Target, UPF0235 protein A2Z05_01515 from Chloroflexota: MNQLSTSGQGSQRLSVKVTPHAGRSEITGFSDGVLRVRIAAPPVEGRANRELIDLLSRALGLGKSSLTIIKGQTSRQKVVAVAGITREEIIKRLSV

Starting nanobody, numbered sequentially along the chain: EVQLVESGGGLVQAGGSLRLSCVASGIILSISVIAWYRQPPGNERDWVATINSRGTFYADSVKGRFTVSRDNAKNTLYLQMNSLEPEDTATYYCWDVRKNIWGQGTLVTVSS

The predicted pose of the binder on its target:
Amino acid sequence: MNQLSTSGQGSQRLSVKVTPHAGRSEITGFSDGVLRVRIAAPPVEGRANRELIDLLSRALGLGKSSLTIIKGQTSRQKVVAVAGITREEIIKRLSV
Amino acid sequence: EVQLVESGGGLVQAGGSLRLSCVASGIILSISVIAWYRQPPGNERDWVATINSRGTFYADSVKGRFTVSRDNAKNTLYLQMNSLEPEDTATYYCWDVRKNIWGQGTLVTVSS
């Protein structure tokens, strides 16, 4: 059982609240299980979501294929599935 | 204005060691989330390590060989790289995770 703690557990869910932003994309907070981000993307379908995935990939140190928006594709309130790390690890990597 | 400046890169033989620095201004590193990334020639940037108030976290490919530390008095982050391999050749960057601000990078070349 060489993968008992993390790699055998499927994906974890991360709630994200997205605010459109004309400047640089950034993470503005993480509290009560909700990650707050400002996303700089043109108003073209799919661009904000790709920028969000790029940002989360870098913030968590995971490949983009480990991250999937499973709810809220067209909403400011989204749920992202995160594969390959535990919920505890997600919290640790995203916390100040 | 937030600014991150990396230094300490150079040419090193496989098996050797090198220490990189990231000097920060406009932020206080002890209350920031900072990552080291590297970009091998012709490839995308890969995560190396992250430090925040809860600890340090490493990519599997560097665990046991690389160590991140912080000197709060100098507002400087260090990456100690030991047991270097040619595949560690890359430009190394520090990155303020939340503000999404990158340094300019420092080149590390590991020869076989």

All structures and binding changes described here are computed predictions, not laboratory measurements.

## Variant 1

Q: Does Ser53Asn make the binder stick better to the target?

A: No, predicted binding is much worse. In CDR2, serine hydrogen-bonds to the backbone of Val96, the target's last residue. Asparagine touches Val96 without that bond, which suggests that the short hydroxyl side chain has the reach this spot needs.

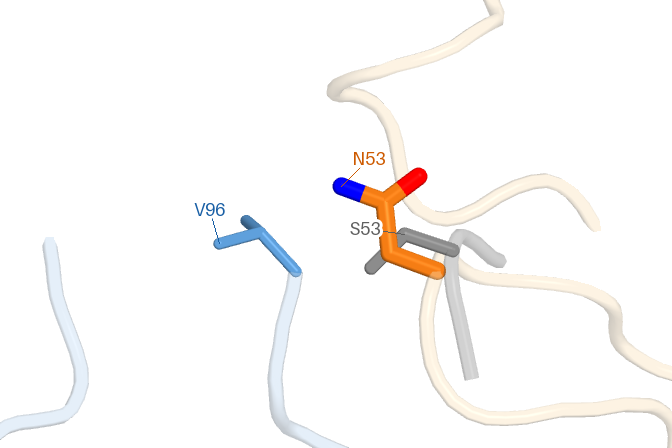
Ser53Asn beside target Val96, with the old side chain gray, the new one orange and the target blue. These views use one predicted model apiece and draw its polar contacts as dashes; a bond that most other predictions lack is treated as absent in the text.

## Variant 2

Q: Do Asn52Asp and Arg98Lys together hurt binding?

A: Yes, modelled binding suffers greatly. In the parent sequence, CDR2's Asn52 hydrogen-bonds to the target backbone at Lys92 and Ser95, and CDR3's Arg98 does so at Ile27 and Leu94. Aspartate lacks asparagine's hydrogen-bond donor, which may matter, but the variant cannot be placed reliably and neither substitution can be singled out.

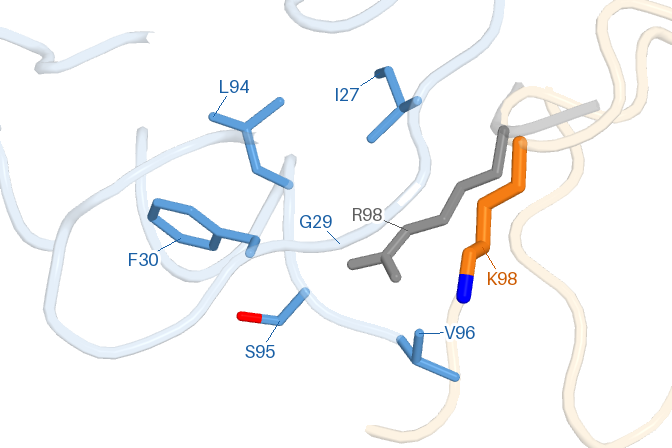
Arg98Lys, overlaid on the parent's pose, near target Ile27, Gly29 and Leu94.

## Variant 3

Q: What do Asn52Tyr and Ser53Thr do to the strength of the complex?

A: They are predicted to weaken it sharply. The original CDR2 residues both hydrogen-bond to the backbone of the target's tail. A ring and a branched neighbor may crowd that spot, though the new binding geometry is uncertain.

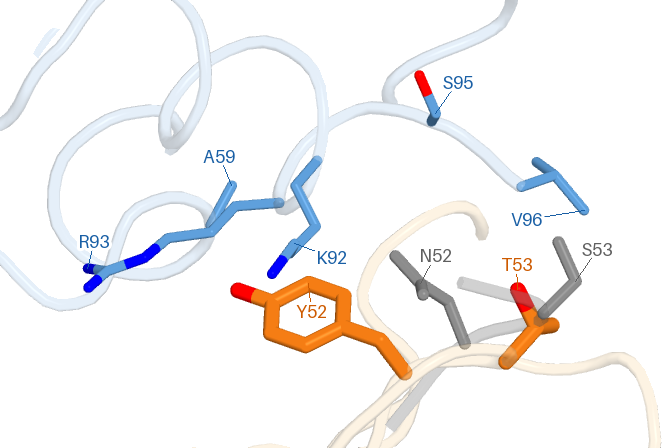
Asn52Tyr and Ser53Thr near target Lys92, Ser95 and Val96.

## Variant 4

Q: Does Val33Ile give the binder a better grip?

A: Yes, predicted binding improves, and Ile33 joins the parent sequence. The CDR1 valine only grazes target Arg93, Ser95 and Val96, whereas isoleucine rests against Leu94, Ser95 and Val96. Its extra carbon probably fills spare room beside the tail. Binder Arg98 also gains contact with target Gly29.

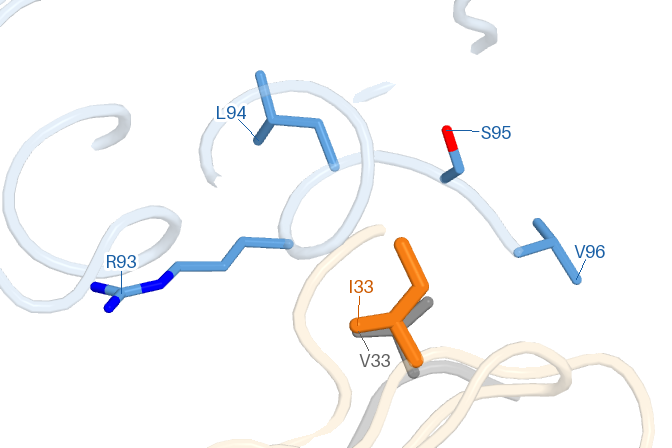
Val33Ile beside target Arg93 through Val96.

## Variant 5

Q: Does Val97Ile hurt binding to the target?

A: Yes, computed binding drops steeply. Either residue at this CDR3 position touches Ala59 in a target helix, but binder Arg98 loses contact with target Gly29. Here the extra carbon may nudge the loop out of place.

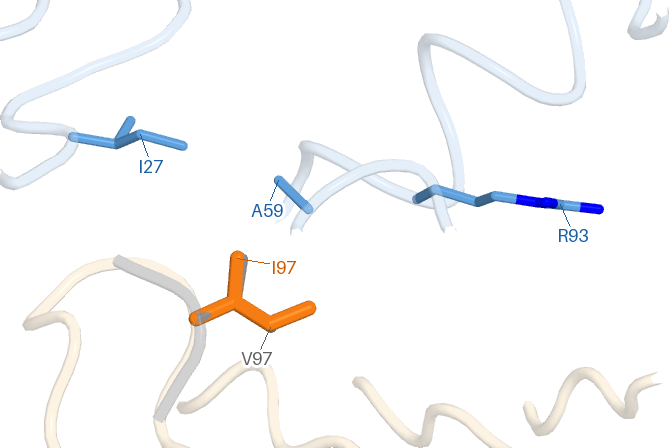
Val97Ile near target Ile27, Ala59 and Arg93.

## Variant 6

Q: How do Ile33Thr and Lys99Ile affect the strength of the complex?

A: The modelled complex is far weaker. The parent's Ile33 lies against the target's tail, and the backbone of its CDR3 Lys99 hydrogen-bonds to target Arg24. Smaller, polar threonine might pack less well, but without a dependable structure the cause stays open.

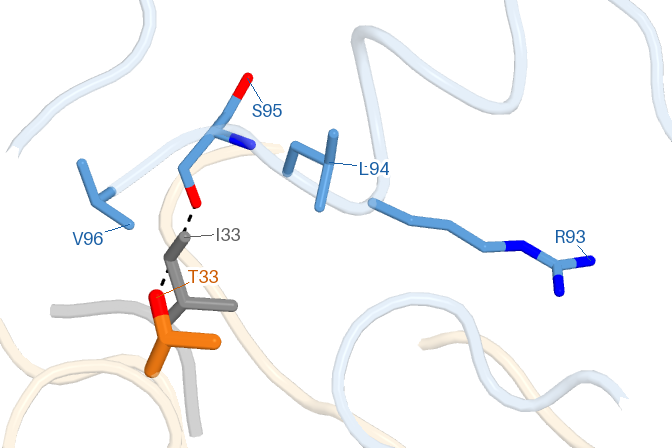
Ile33Thr beside target Arg93 through Val96.

## Variant 7

Q: Does Asn52Phe make the binder stick better?

A: No, predicted binding is far worse, and no trustworthy binding arrangement emerges. Phenylalanine's bulky ring cannot reproduce asparagine's hydrogen bonds to the backbone of target Lys92 and Ser95, a likely reason for the loss.

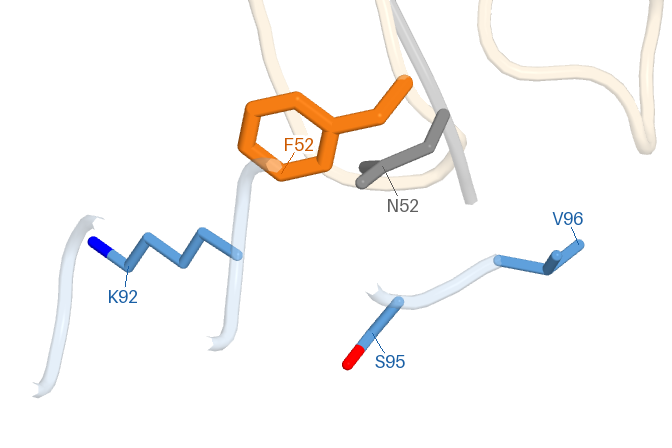
Asn52Phe near target Lys92, Ser95 and Val96.

## Variant 8

Q: Is Ser53Tyr harmful to binding?

A: Yes, binding is expected to suffer badly. Tyrosine leans on target Val96 but gives up serine's hydrogen bond to its backbone, and binder Asn52 loses its own contact with Val96. As with asparagine at position 53, packing seems a poor substitute for that bond.

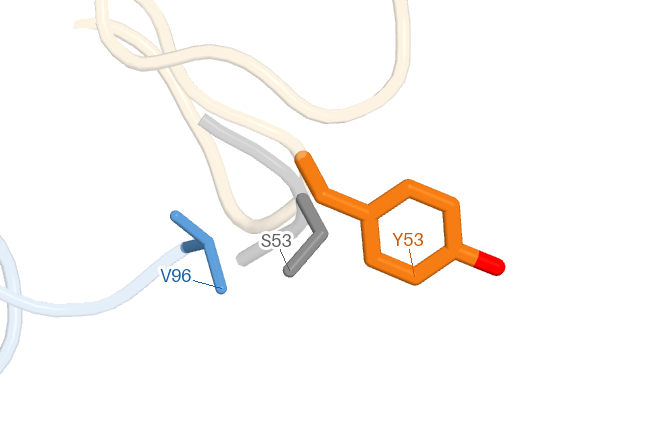
Ser53Tyr beside target Val96.

## Variant 9

Q: What do Ile33Ala and Asn52Gln do to the strength of the complex?

A: They weaken it in the prediction. Alanine still reaches target Val96 but not Leu94 or Ser95, while glutamine, also an amide, preserves asparagine's hydrogen bonds. Binder Phe57 and Arg98 lose contact with target Lys92 and Gly29, respectively. New contacts from binder Ser53 to target Val96, and from binder Asn100 to target Leu55 and Arg58, apparently do not compensate.

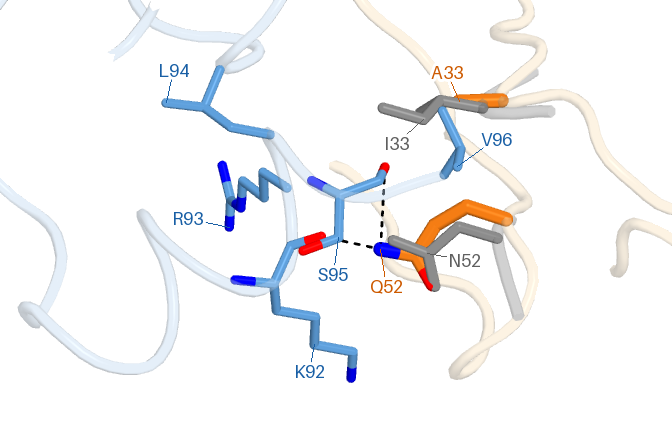
Ile33Ala and Asn52Gln beside target Lys92 through Val96.

## Variant 10

Q: Does Asn100Ser help the binder hold the target?

A: No, it makes computed binding much worse. Like asparagine, serine at this CDR3 position touches target Arg24 and hydrogen-bonds to the Ser25 backbone. Binder Arg98 loses contact with target Gly29, but that hardly explains so large a drop.

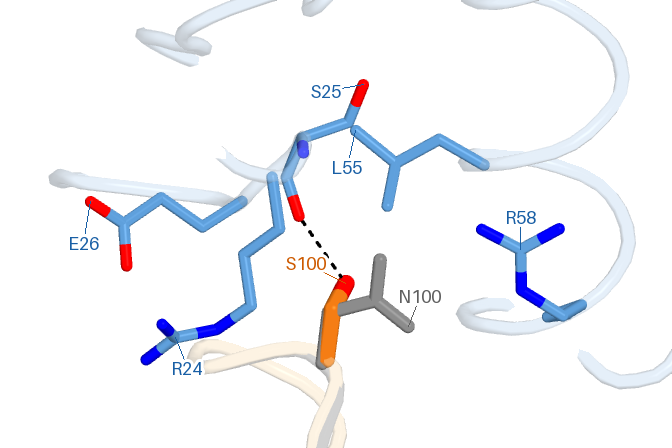
Asn100Ser near target Arg24, Ser25 and Arg58.

## Variant 11

Q: Does Phe57Met hurt binding to the target?

A: No, it is predicted to help, and Met57 is carried forward. In the parent sequence, this CDR2 phenylalanine touches only target Lys92, while methionine also reaches Arg93. A flexible nonpolar chain may follow the carbon-rich stems of these helix residues better than a rigid ring.

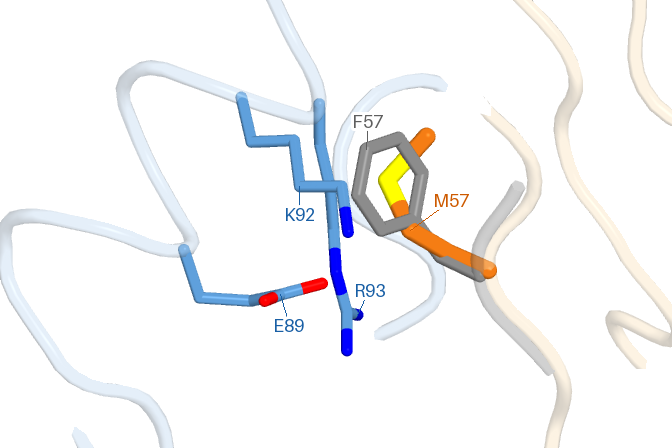
Phe57Met near target Glu89, Lys92 and Arg93.

## Variant 12

Q: What does Ser32Asp do to the strength of the complex?

A: It greatly weakens the predicted complex. This CDR1 position only brushes target Val96 before and after, so the contacts offer no explanation. A negative charge near the target's C-terminus might be unfavorable.

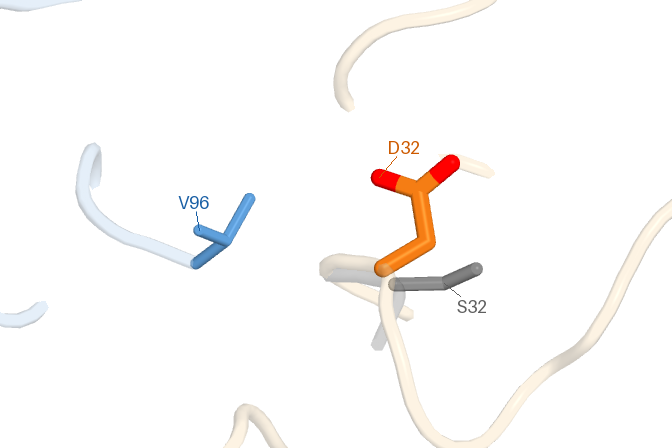
Ser32Asp beside target Val96.

## Variant 13

Q: Does Arg98Pro make the binder stick better?

A: No, modelled binding is far worse. Proline keeps the packing and backbone hydrogen bond with target Ile27, but loses the Gly29 contact and the bond to the Leu94 backbone. It seems too short to bridge the target's strand and its C-terminal helix.

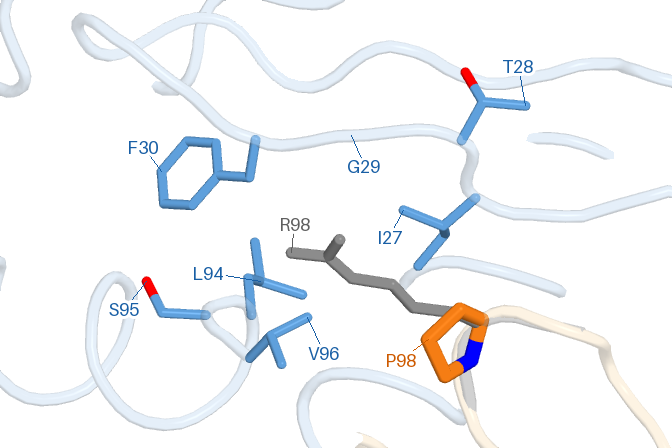
Arg98Pro near target Ile27, Gly29 and Leu94.

## Variant 14

Q: Is Trp95Leu harmful to binding?

A: No, it is essentially neutral in the prediction, and the parent sequence keeps Trp95. This CDR3 tryptophan lies against target Arg58 and Ala59, whereas leucine just skims Arg58. The large ring's packing therefore appears dispensable.

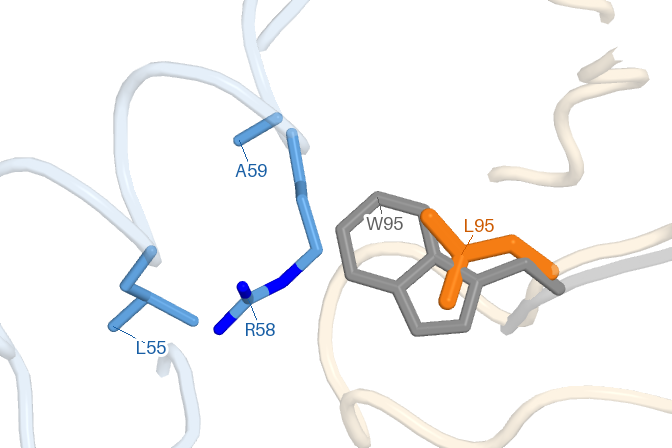
Trp95Leu near target Leu55, Arg58 and Ala59.

## Variant 15

Q: How do Ile33Ala and Arg98Tyr affect the strength of the complex?

A: They are predicted to strengthen it, and both enter the parent sequence. Tyrosine keeps arginine's hydrogen bonds with target Ile27 and Leu94, and extends its packing beyond Ile27 and Gly29 to Thr28, Ser95 and Val96. Alanine retains only the Val96 contact. Binder Ser53 gains a backbone-to-backbone bond with target Val96, while binder Asn52 and Arg54 settle against target Ser95 and Lys92, respectively.

A flat ring plausibly suits the strand surface at target Gly29, and alanine may make room for it. Neither substitution is tested alone, so the credit belongs to the pair.

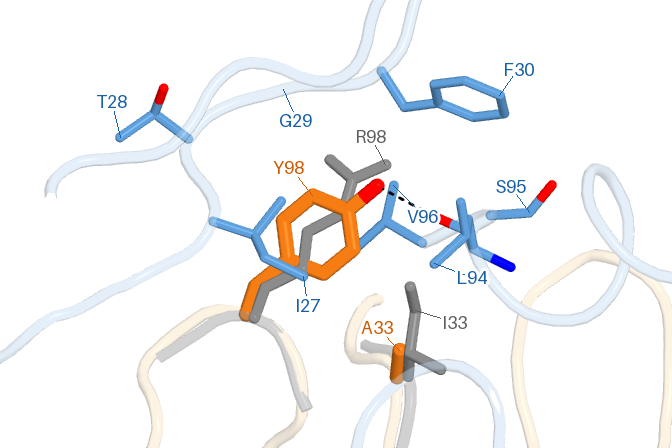
Ile33Ala and Arg98Tyr beside target Ile27 through Phe30 and Leu94 through Val96.

## Variant 16

Q: Do Asn52Ser and Ile101Asn give the binder a better grip?

A: No, expected binding is much worse, and the binder's placement becomes uncertain. Serine may be too short for Asn52's bonds to the target's tail, and polar asparagine may disrupt the packing of CDR3's Ile101 against target Arg24. Either or both could be responsible.

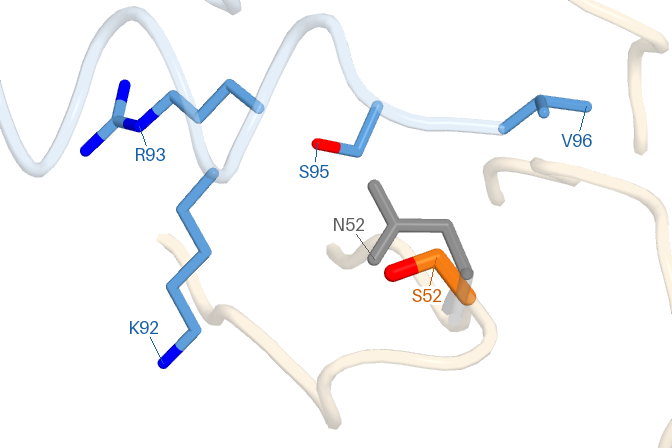
Asn52Ser, overlaid on the parent's pose, near target Lys92, Ser95 and Val96.

## Variant 17

Q: Does Ser53Trp hurt binding to the target?

A: Yes, predicted binding suffers severely. In the parent, both the backbone and side chain of Ser53 hydrogen-bond to target Val96. The variant yields no reliable arrangement, but tryptophan is probably too large for such a close approach.

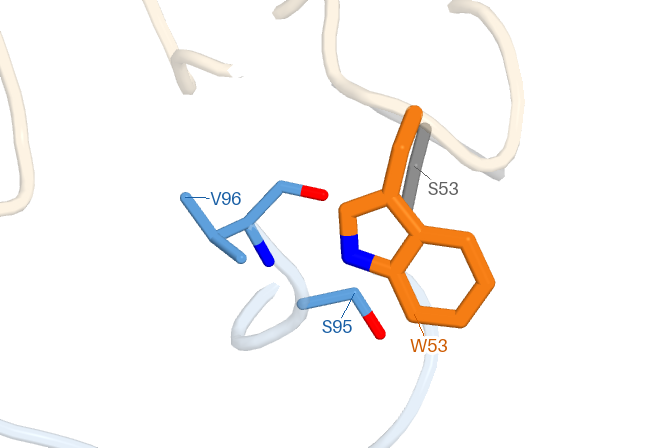
Ser53Trp, overlaid on the parent's pose, beside target Ser95 and Val96.

## Variant 18

Q: What do Met57Asp and Asn100Tyr do to the strength of the complex?

A: The computed complex is far weaker, with no well-defined geometry. Short, charged aspartate may forfeit methionine's packing against target Lys92 and Arg93, despite their positive charges. Tyrosine may not fit where binder Asn100 hydrogen-bonds to target Arg24 and Ser25. Their effects cannot be separated.

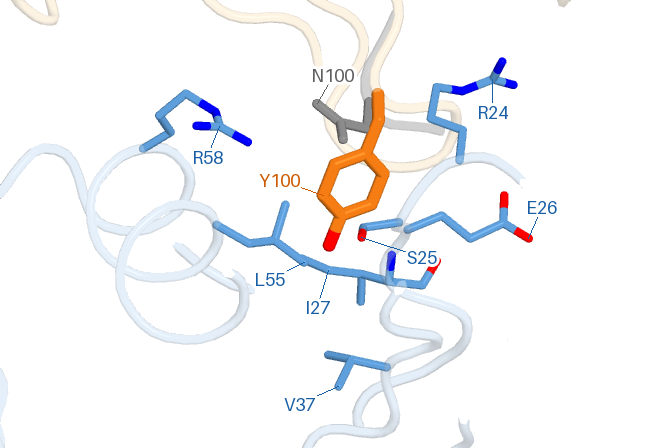
Asn100Tyr, overlaid on the parent's pose, near target Arg24, Ser25 and Arg58.

## Variant 19

Q: Does Asn100His make the binder stick better?

A: No, predicted binding is much worse. Histidine touches target Arg24 and Arg58 but loses the hydrogen bonds to Arg24 and Ser25. Binder Tyr98 also loses contact with target Thr28 and Gly29, suggesting that the disturbance spreads along CDR3.

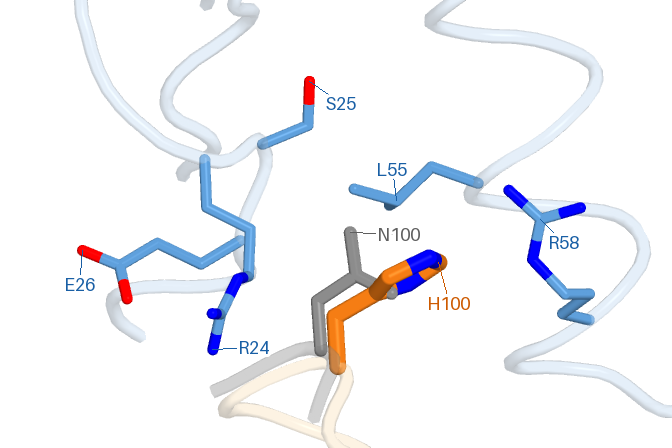
Asn100His near target Arg24, Ser25 and Arg58.

## What the predictions favor

The best design carries Val33Ala, Phe57Met and Arg98Tyr, and its predicted binding is far better than that of the starting nanobody.

Final sequence: EVQLVESGGGLVQAGGSLRLSCVASGIILSISAIAWYRQPPGNERDWVATINSRGTMYADSVKGRFTVSRDNAKNTLYLQMNSLEPEDTATYYCWDVYKNIWGQGTLVTVSS

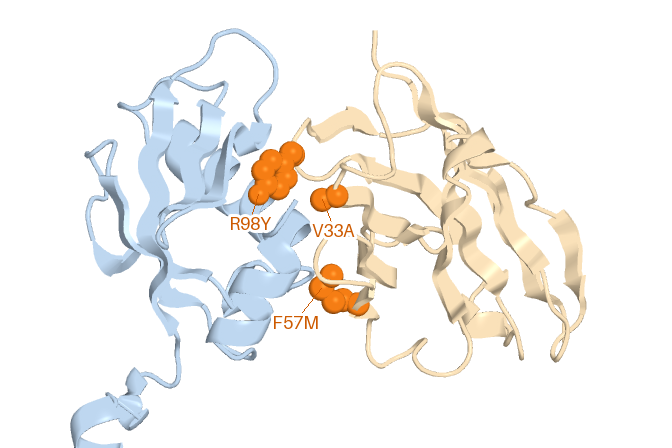
The whole final complex, with the target pale blue, the binder pale orange and the side chains that differ from the start as orange spheres.

The predictions favor a binder that hydrogen-bonds to the target's exposed backbone, both at its tail and from Ser25 to Ile27. Compact polar side chains do much of this work: binder Asn52, Ser53 and Asn100. Every variant that alters one of them fares worse.

At binder position 98, the preference is for a side chain long enough to span the target's strand and tail and able to donate a hydrogen bond. Tyrosine paired with Ala33 does best, while Ile33 is favored alongside Arg98. Position 57 does best with flexible, nonpolar methionine against target Lys92 and Arg93. Framework residues Tyr37, Trp47 and Trp102 add contacts around target Arg58, Gly61 and Arg93, though their importance is untested, and binder position 95 tolerates leucine.

The predictions argue against bulky rings at binder positions 52, 53 and 100, proline at 98 and aspartate at 32. They also disfavor Val97Ile and Asn100Ser, modest substitutions that keep their own contacts yet sharply weaken modelled binding.